User: A phenylalanine stands out from a helix of my target, the YolD-like protein from Paenibacillus, with a tyrosine one turn along. I have a 77-residue minibinder aimed at that site.

Target sequence: MDNAHLDLIEQQAHQVSLNFRNRYRRPKPNLDQSDRDRIVDVLVESLGLHCTVHLRLYHEFEDCVVIGVIDKINPYTRLFLVDGEWFNIEDVIKATIET

Starting binder: DEEEEKRFEAYLEAFNEEVEKLELSEKKKKQVKKLGKKNMEKAKKIIKEQKKNKKHIVKTFSTAMTPLLEAIFEVAQ

Modelled complex:
Amino acid sequence: MDNAHLDLIEQQAHQVSLNFRNRYRRPKPNLDQSDRDRIVDVLVESLGLHCTVHLRLYHEFEDCVVIGVIDKINPYTRLFLVDGEWFNIEDVIKATIET
Amino acid sequence: DEEEEKRFEAYLEAFNEEVEKLELSEKKKKQVKKLGKKNMEKAKKIIKEQKKNKKHIVKTFSTAMTPLLEAIFEVAQ
Repeated sequence: MDNAHLDLIEQQAHQVSLNFRNRYRRPKPNLDQSDRDRIVDVLVESLGLHCTVHLRLYHEFEDCVVIGVIDKINPYTRLFLVDGEWFNIEDVIKATIET
Repeated sequence: DEEEEKRFEAYLEAFNEEVEKLELSEKKKKQVKKLGKKNMEKAKKIIKEQKKNKKHIVKTFSTAMTPLLEAIFEVAQ
């Protein structure tokens, strides 16, 4: 296989990849203060009462859902801890308490 | 679920549109589309397993994208 043939295949595949990313990229939603306050309330409630929460986090291409109990909230870094993994409070776009 | 199945169908349709633009013979374009559809069925199984394992991220886009691109390389070489 010569380099020119391989380069053309790579260029065409790269272009398909770019077209897909551009087509399916999702913008981060703009949450108003009321939405943000509700999310923080759910996180704090889980921290205090050890109730399970369902969180939807922003990701430009994938569905990101975190389900569990908030074990810690770091107010300086704006991160929260679930099952040994830290997440950014600003990435949470929806939060509900599991009953 | 039904919503996810519609997403896969949209990905495959969009992929087939991009394949028509490639500098390949019509025979190879048909081969890429056929292999892409086969690879998408494999991707669906992987995503179902991710959901079963209750991962924080279900990588639907990435898991679908990679085997579609691989179909181009496999046929075009």

How do they fit together?

Model: Every structure and outcome here is a computational prediction, not a measurement. Those aromatics are the target's Phe20 and Tyr24. The binder lays its first and third helices against the helix that carries them, while a binder loop runs alongside target residues Asp63 to Val65. Each mutant is compared with the working design, the best so far.

User: What do the binder swaps Glu17→Asp + Val58→Gly + Phe61→Ser do?

Model: They are predicted to destabilize the complex severely, leaving no reliable pose. In the starting binder, Glu17 forms a salt bridge with target Arg23, and Val58 pairs backbones with target Asp63. Binder Phe61, in the third helix, nestles among the target's Phe20, Arg21, Tyr24 and its own Phe61. Any of these swaps could be responsible.

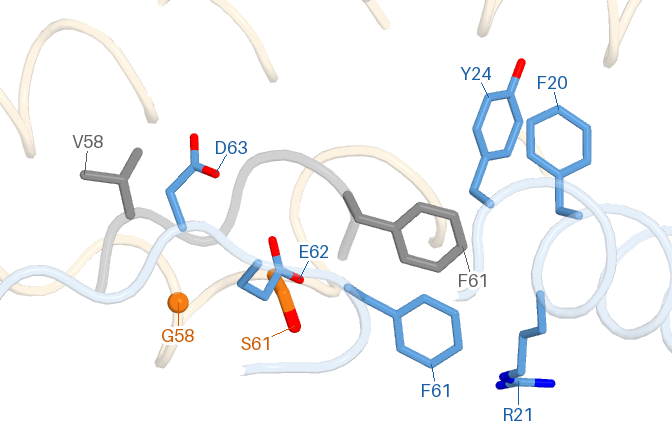
Phe61→Ser and Val58→Gly, overlaid on the starting pose near target Phe20, Tyr24 and Asp63, with old side chains gray, new ones orange and target residues blue. These views use one predicted model apiece and draw its polar contacts as dashes; a bond that most other predictions lack is treated as absent in the text.

User: And Phe61→Arg alone?

Model: This is predicted to be very harmful, and the binder's placement becomes uncertain. A flexible, charged side chain is probably a poor substitute for a flat ring in that largely aromatic pocket.

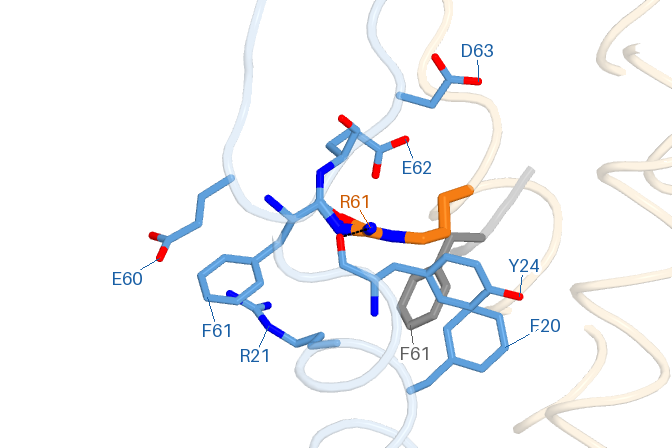
Phe61→Arg beside target Phe20, Arg21, Tyr24 and Phe61.

User: What about Phe61→Tyr + Leu68→Tyr?

Model: Binding is predicted to diminish sharply, again without a trustworthy pose. Tyrosine keeps the ring at 61 but adds a hydroxyl the pocket may not accommodate. Binder Leu68 only grazes target Phe20, though a larger residue there could also crowd the interface.

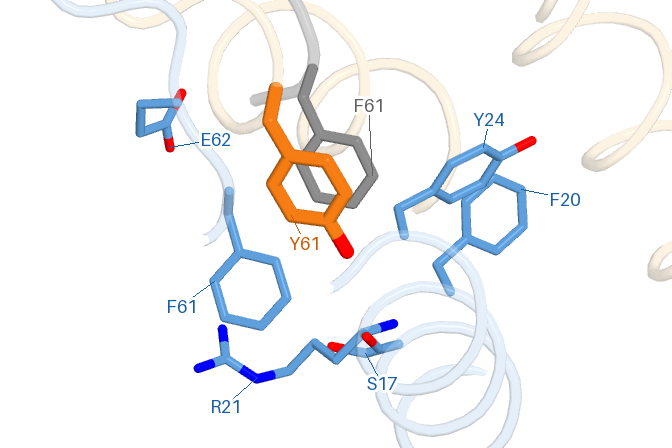
Phe61→Tyr near target Ser17, Phe20, Arg21 and Tyr24.

User: Next is Ala10→Arg + Leu22→His.

Model: The pair is predicted to destabilize the complex greatly, and no dependable arrangement emerges. Ala10, in the binder's first helix, has a backbone hydrogen bond to target Tyr24, and binder loop residue Leu22 rests on target Gln12. Both replacements are more polar, but their effects cannot be separated.

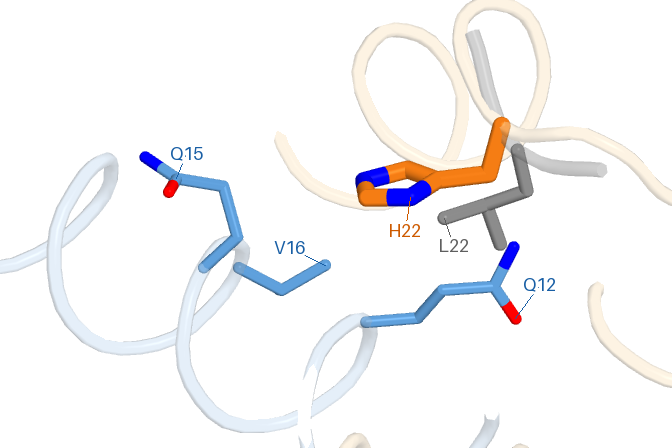
Leu22→His beside target Gln12, Gln15 and Val16.

User: How does Leu68→Val + Gln77→Arg fare?

Model: It is predicted to be very harmful. The binder's last residue loses its touch on target Met1, and position 68 its slight contact with target Phe20. Binder His56 switches its backbone pairing from target Val65 to Ile67, and binder Arg7 ends up near the like-charged target Arg56. The binder seems to slip out of register, though these small local losses do not explain why.

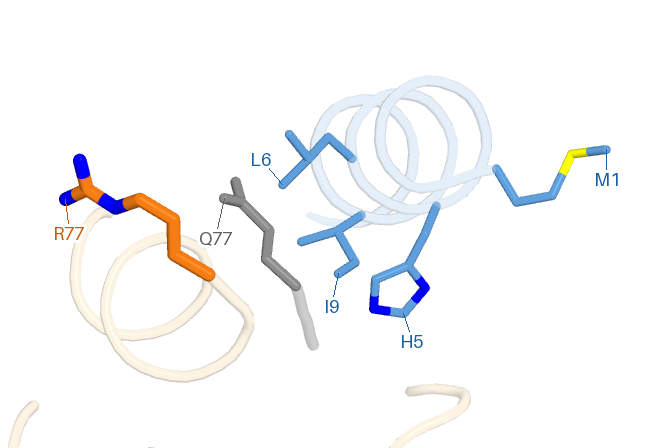
Gln77→Arg near target Met1, His5, Leu6 and Ile9.

User: What happens with Met65→Leu?

Model: This swap is predicted to stabilize the complex, and the mutant becomes the working design. Both side chains lie against target Phe20 from the binder's third helix. Leucine is compact and less flexible, so it may fill that space at a lower cost in lost motion.

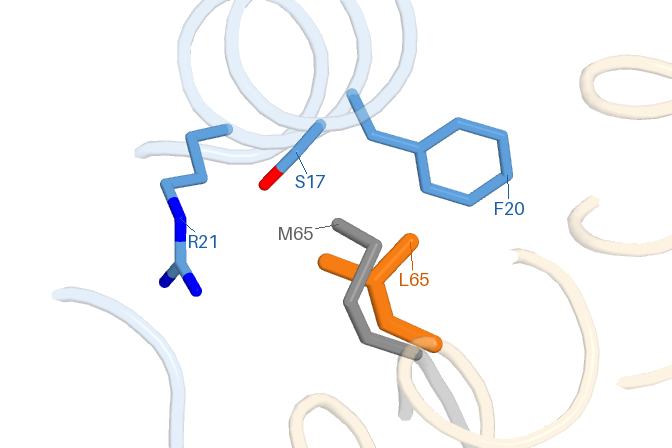
Met65→Leu beside target Ser17, Phe20 and Arg21.

User: And Glu23→Thr + His56→Phe + Phe73→Leu on top of that?

Model: Together they are predicted to boost binding, and all are carried forward. Binder Thr23 keeps the backbone hydrogen bond to target Gln12, adds a side-chain one, and reaches target His5 and Leu8. Binder Phe56 retains the pairing with target Val65 and offers a greasier ring to target Val66 and Phe87. Binder Leu73 still touches target Glu10 but gives up Ile9 and Ala13, while binder Leu24 now meets that Ile9. No single swap can claim the gain.

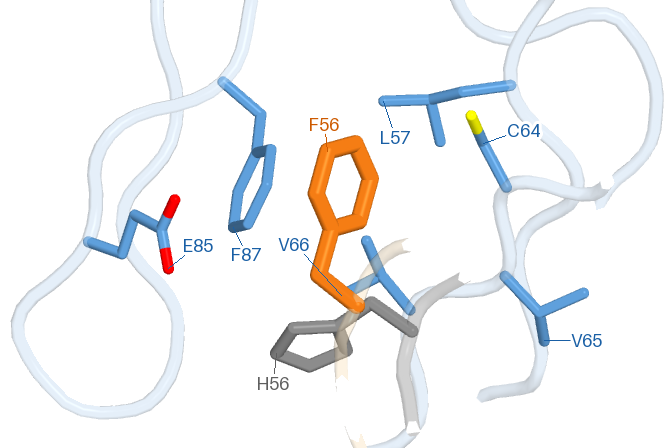
His56→Phe against target Val65, Val66, Glu85 and Phe87.

User: What does Phe61→Asp do?

Model: A steep drop in binding is predicted. The aspartate keeps the backbone hydrogen bond to target Glu62 and gains a salt bridge with target Arg26, but abandons target Phe20, Arg21 and Tyr24. Binder Arg7 also loses its bridge to target Asp63. The new charge pair apparently cannot replace the ring's packing.

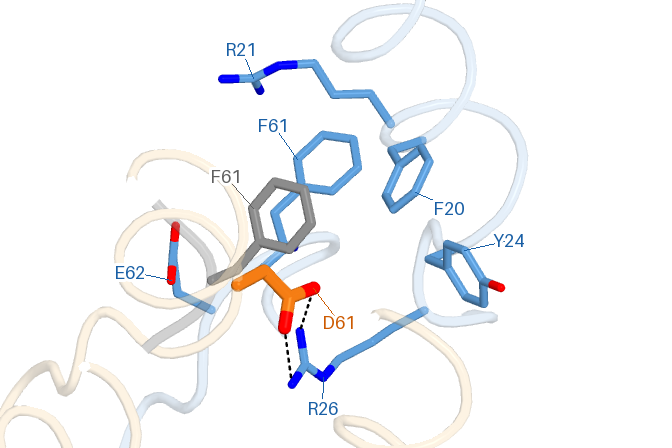
Phe61→Asp among target Phe20, Tyr24, Arg26 and Phe61.

User: And Phe61→Gly + Leu73→His?

Model: These are predicted to destabilize the complex badly. Binder His73 still touches target Glu10, but glycine keeps only the backbone bond to target Glu62. The binder loop also comes unpaired from target Asp63 and Val65. The emptied pocket is the likelier cause, given the other mutants at 61.

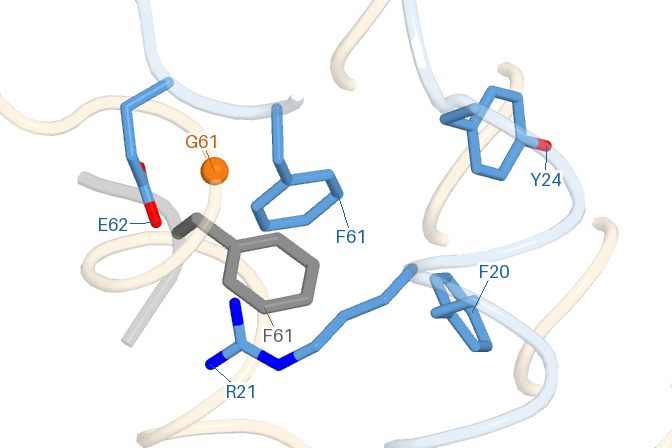
Phe61→Gly near target Phe20, Arg21, Tyr24 and Glu62.

User: What about Tyr11→Arg + Lys59→Asn?

Model: The prediction is that they do great harm. Tyr11, in the binder's first helix, covers target Phe20 and Tyr24, whereas arginine reaches only Tyr24. Binder position 59 stays against target Glu62 but loses its complementary charge, and binder Arg7's bridge to target Asp63 disappears. Lost aromatic packing and lost charge may both matter.

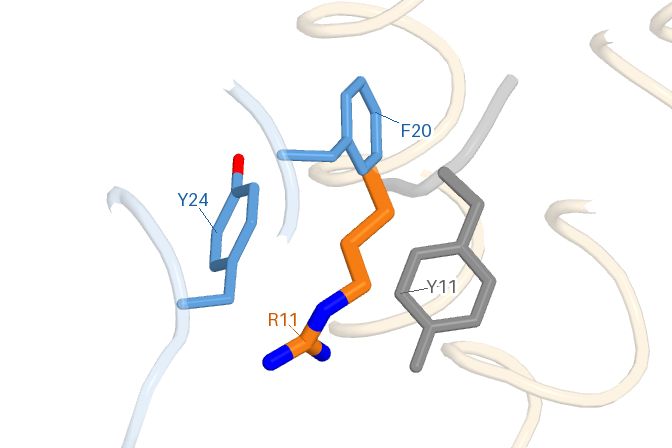
Tyr11→Arg beside target Phe20 and Tyr24.

User: How about Tyr11→Phe + Leu65→Tyr?

Model: This mutant is predicted to diminish binding substantially. Binder Phe11 preserves the packing against target Phe20 and Tyr24, while binder Tyr65 merely brushes target Ser17 and Phe20. That suggests tyrosine fits poorly at 65, although the missing hydroxyl at 11 could contribute.

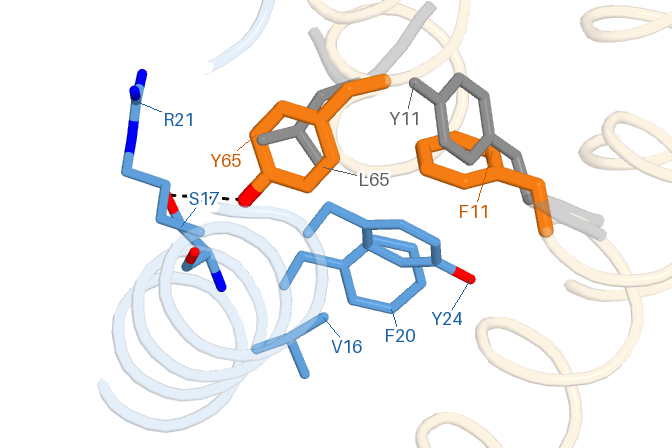
Leu65→Tyr and Tyr11→Phe around target Ser17, Phe20 and Tyr24.

User: What does Thr23→Ser change?

Model: It is predicted to be harmless, with no gain, so threonine stays. Serine keeps the hydrogen bonds to target His5 and Gln12 and loses the contact with target Leu8. Threonine's methyl group therefore seems dispensable.

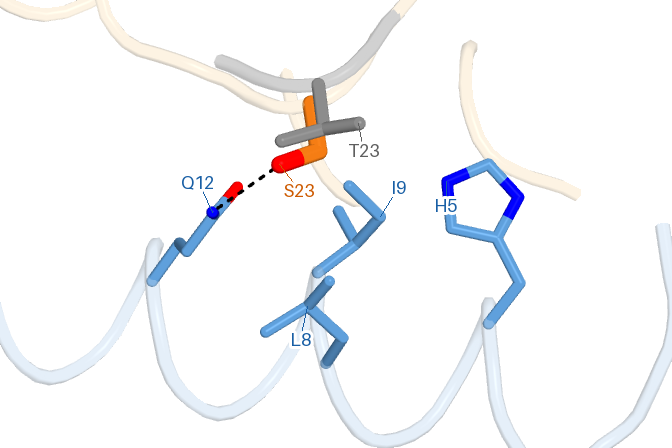
Thr23→Ser near target His5, Leu8 and Gln12.

User: And Glu41→Lys + Pro67→Leu?

Model: The pair is predicted to be helpful, and both join the working design. Neither position, in the binder's second and third helices respectively, has a lasting contact with the target. Elsewhere, binder Leu65 gains target Ser17 and binder Lys59 leaves target Glu62. The contacts hardly explain the result. Removing a proline may steady the third helix, but that swap is not isolated.

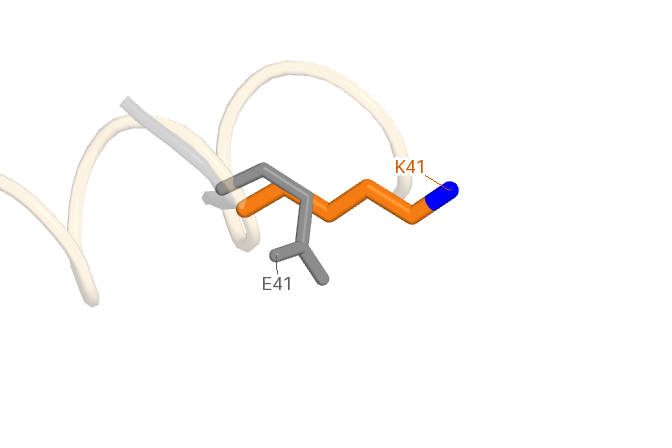
Glu41→Lys, with no target residue close enough to draw.

User: What comes of Ala10→Glu + Lys54→Gly?

Model: Predicted binding is about the same, so neither is kept. Binder Ala10 by now only skims target Tyr24, and Glu10 makes a backbone hydrogen bond to it. Binder loop position 54 has no persistent target contact either way.

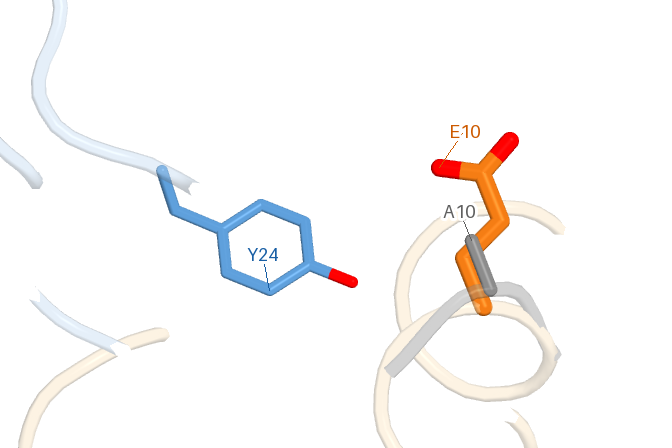
Ala10→Glu beside target Tyr24.

User: What about Phe8→Thr?

Model: It is predicted to be harmless but no better, and is not adopted. This first-helix position makes no sustained contact with either side chain. Binder Glu4 drifts near the like-charged target Asp63, at no evident cost.

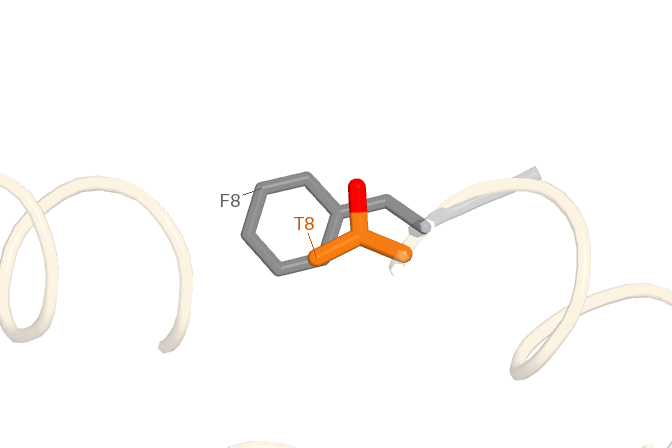
Phe8→Thr, with no target residue within drawing range.

User: And Ala10→Glu by itself?

Model: The complex is predicted to be about as stable as before, so alanine remains. The backbone bond to target Tyr24 appears again, and binder Ala14 also meets that ring. Added contacts do not necessarily improve a design.

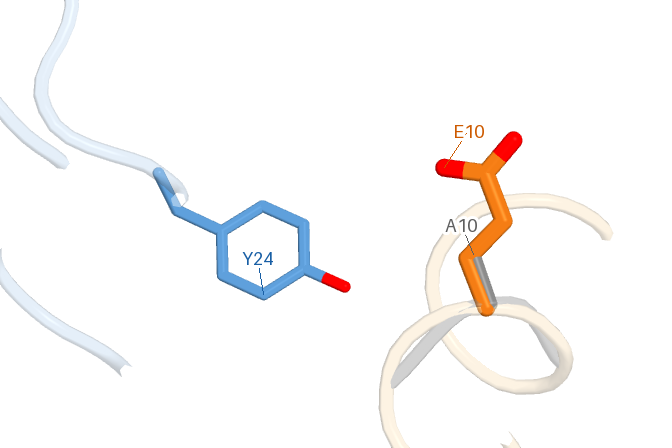
The single swap Ala10→Glu next to target Tyr24.

User: What do Thr23→Asn + Leu65→Met do?

Model: They are predicted to destabilize the complex strongly. Binder Asn23 keeps only the backbone bond to target Gln12, and neighboring Leu24 lets go of target Ile9. Binder Met65 touches target Ser17 and Arg21 but leaves Phe20. The earlier comparison favors leucine at 65, yet both swaps may share the blame.

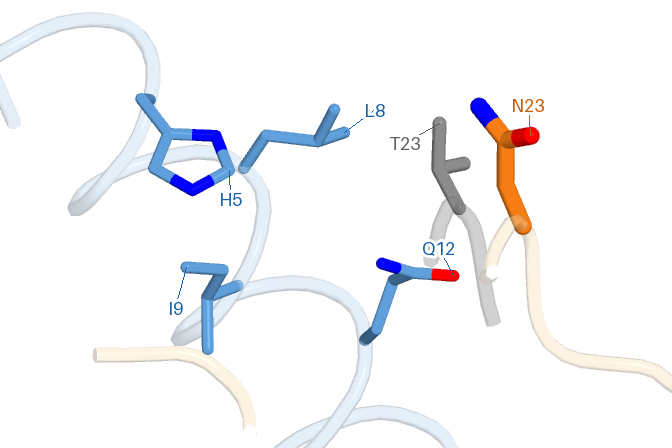
Thr23→Asn near target His5, Leu8, Ile9 and Gln12.

User: Which design is best overall?

Model: It is the one carrying Glu23→Thr + Glu41→Lys + His56→Phe + Met65→Leu + Pro67→Leu + Phe73→Leu. It is predicted to bind far better than the start, with a confidently modelled interface.

Final binder: DEEEEKRFEAYLEAFNEEVEKLTLSEKKKKQVKKLGKKNMKKAKKIIKEQKKNKKFIVKTFSTALTLLLEAILEVAQ

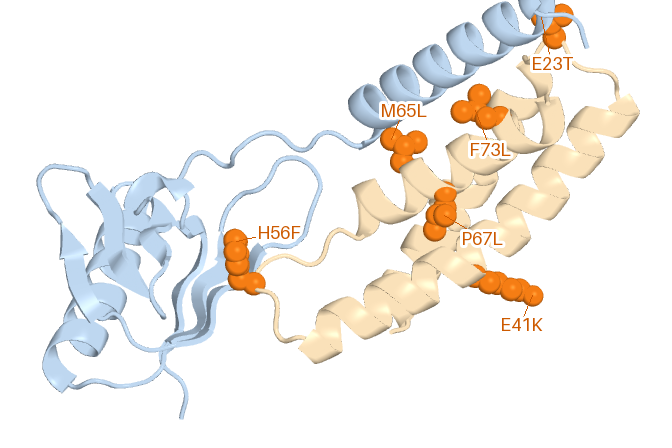
The final complex, with the target pale blue, the binder pale orange and side chains that differ from the start as orange spheres.

User: So what does this target want from a binder?

Model: The predictions favor a hydrophobic cluster around target Phe20 and Tyr24. The clearest preferences are phenylalanine at binder position 61 and leucine at 65, with aromatic Tyr11 and Phe15 packing in from the first helix.

Around that core, they favor a small hydroxyl-bearing residue at binder position 23, facing target Gln12. They also favor a loop whose Phe56 and Val58 pair backbones with target Val65 and Asp63, with the ring of Phe56 resting on target Val66 and Phe87. The best design retains salt bridges from binder Arg7 to target Asp63 and from binder Glu17 to target Arg23, and has no proline at binder position 67.

The predictions argue most firmly against a charge at binder position 61, and every mutant lacking phenylalanine there fares far worse. Tyrosine at 65, arginine at 11, asparagine at 23 and changes at 68 are also suspect, though each appears only alongside another swap.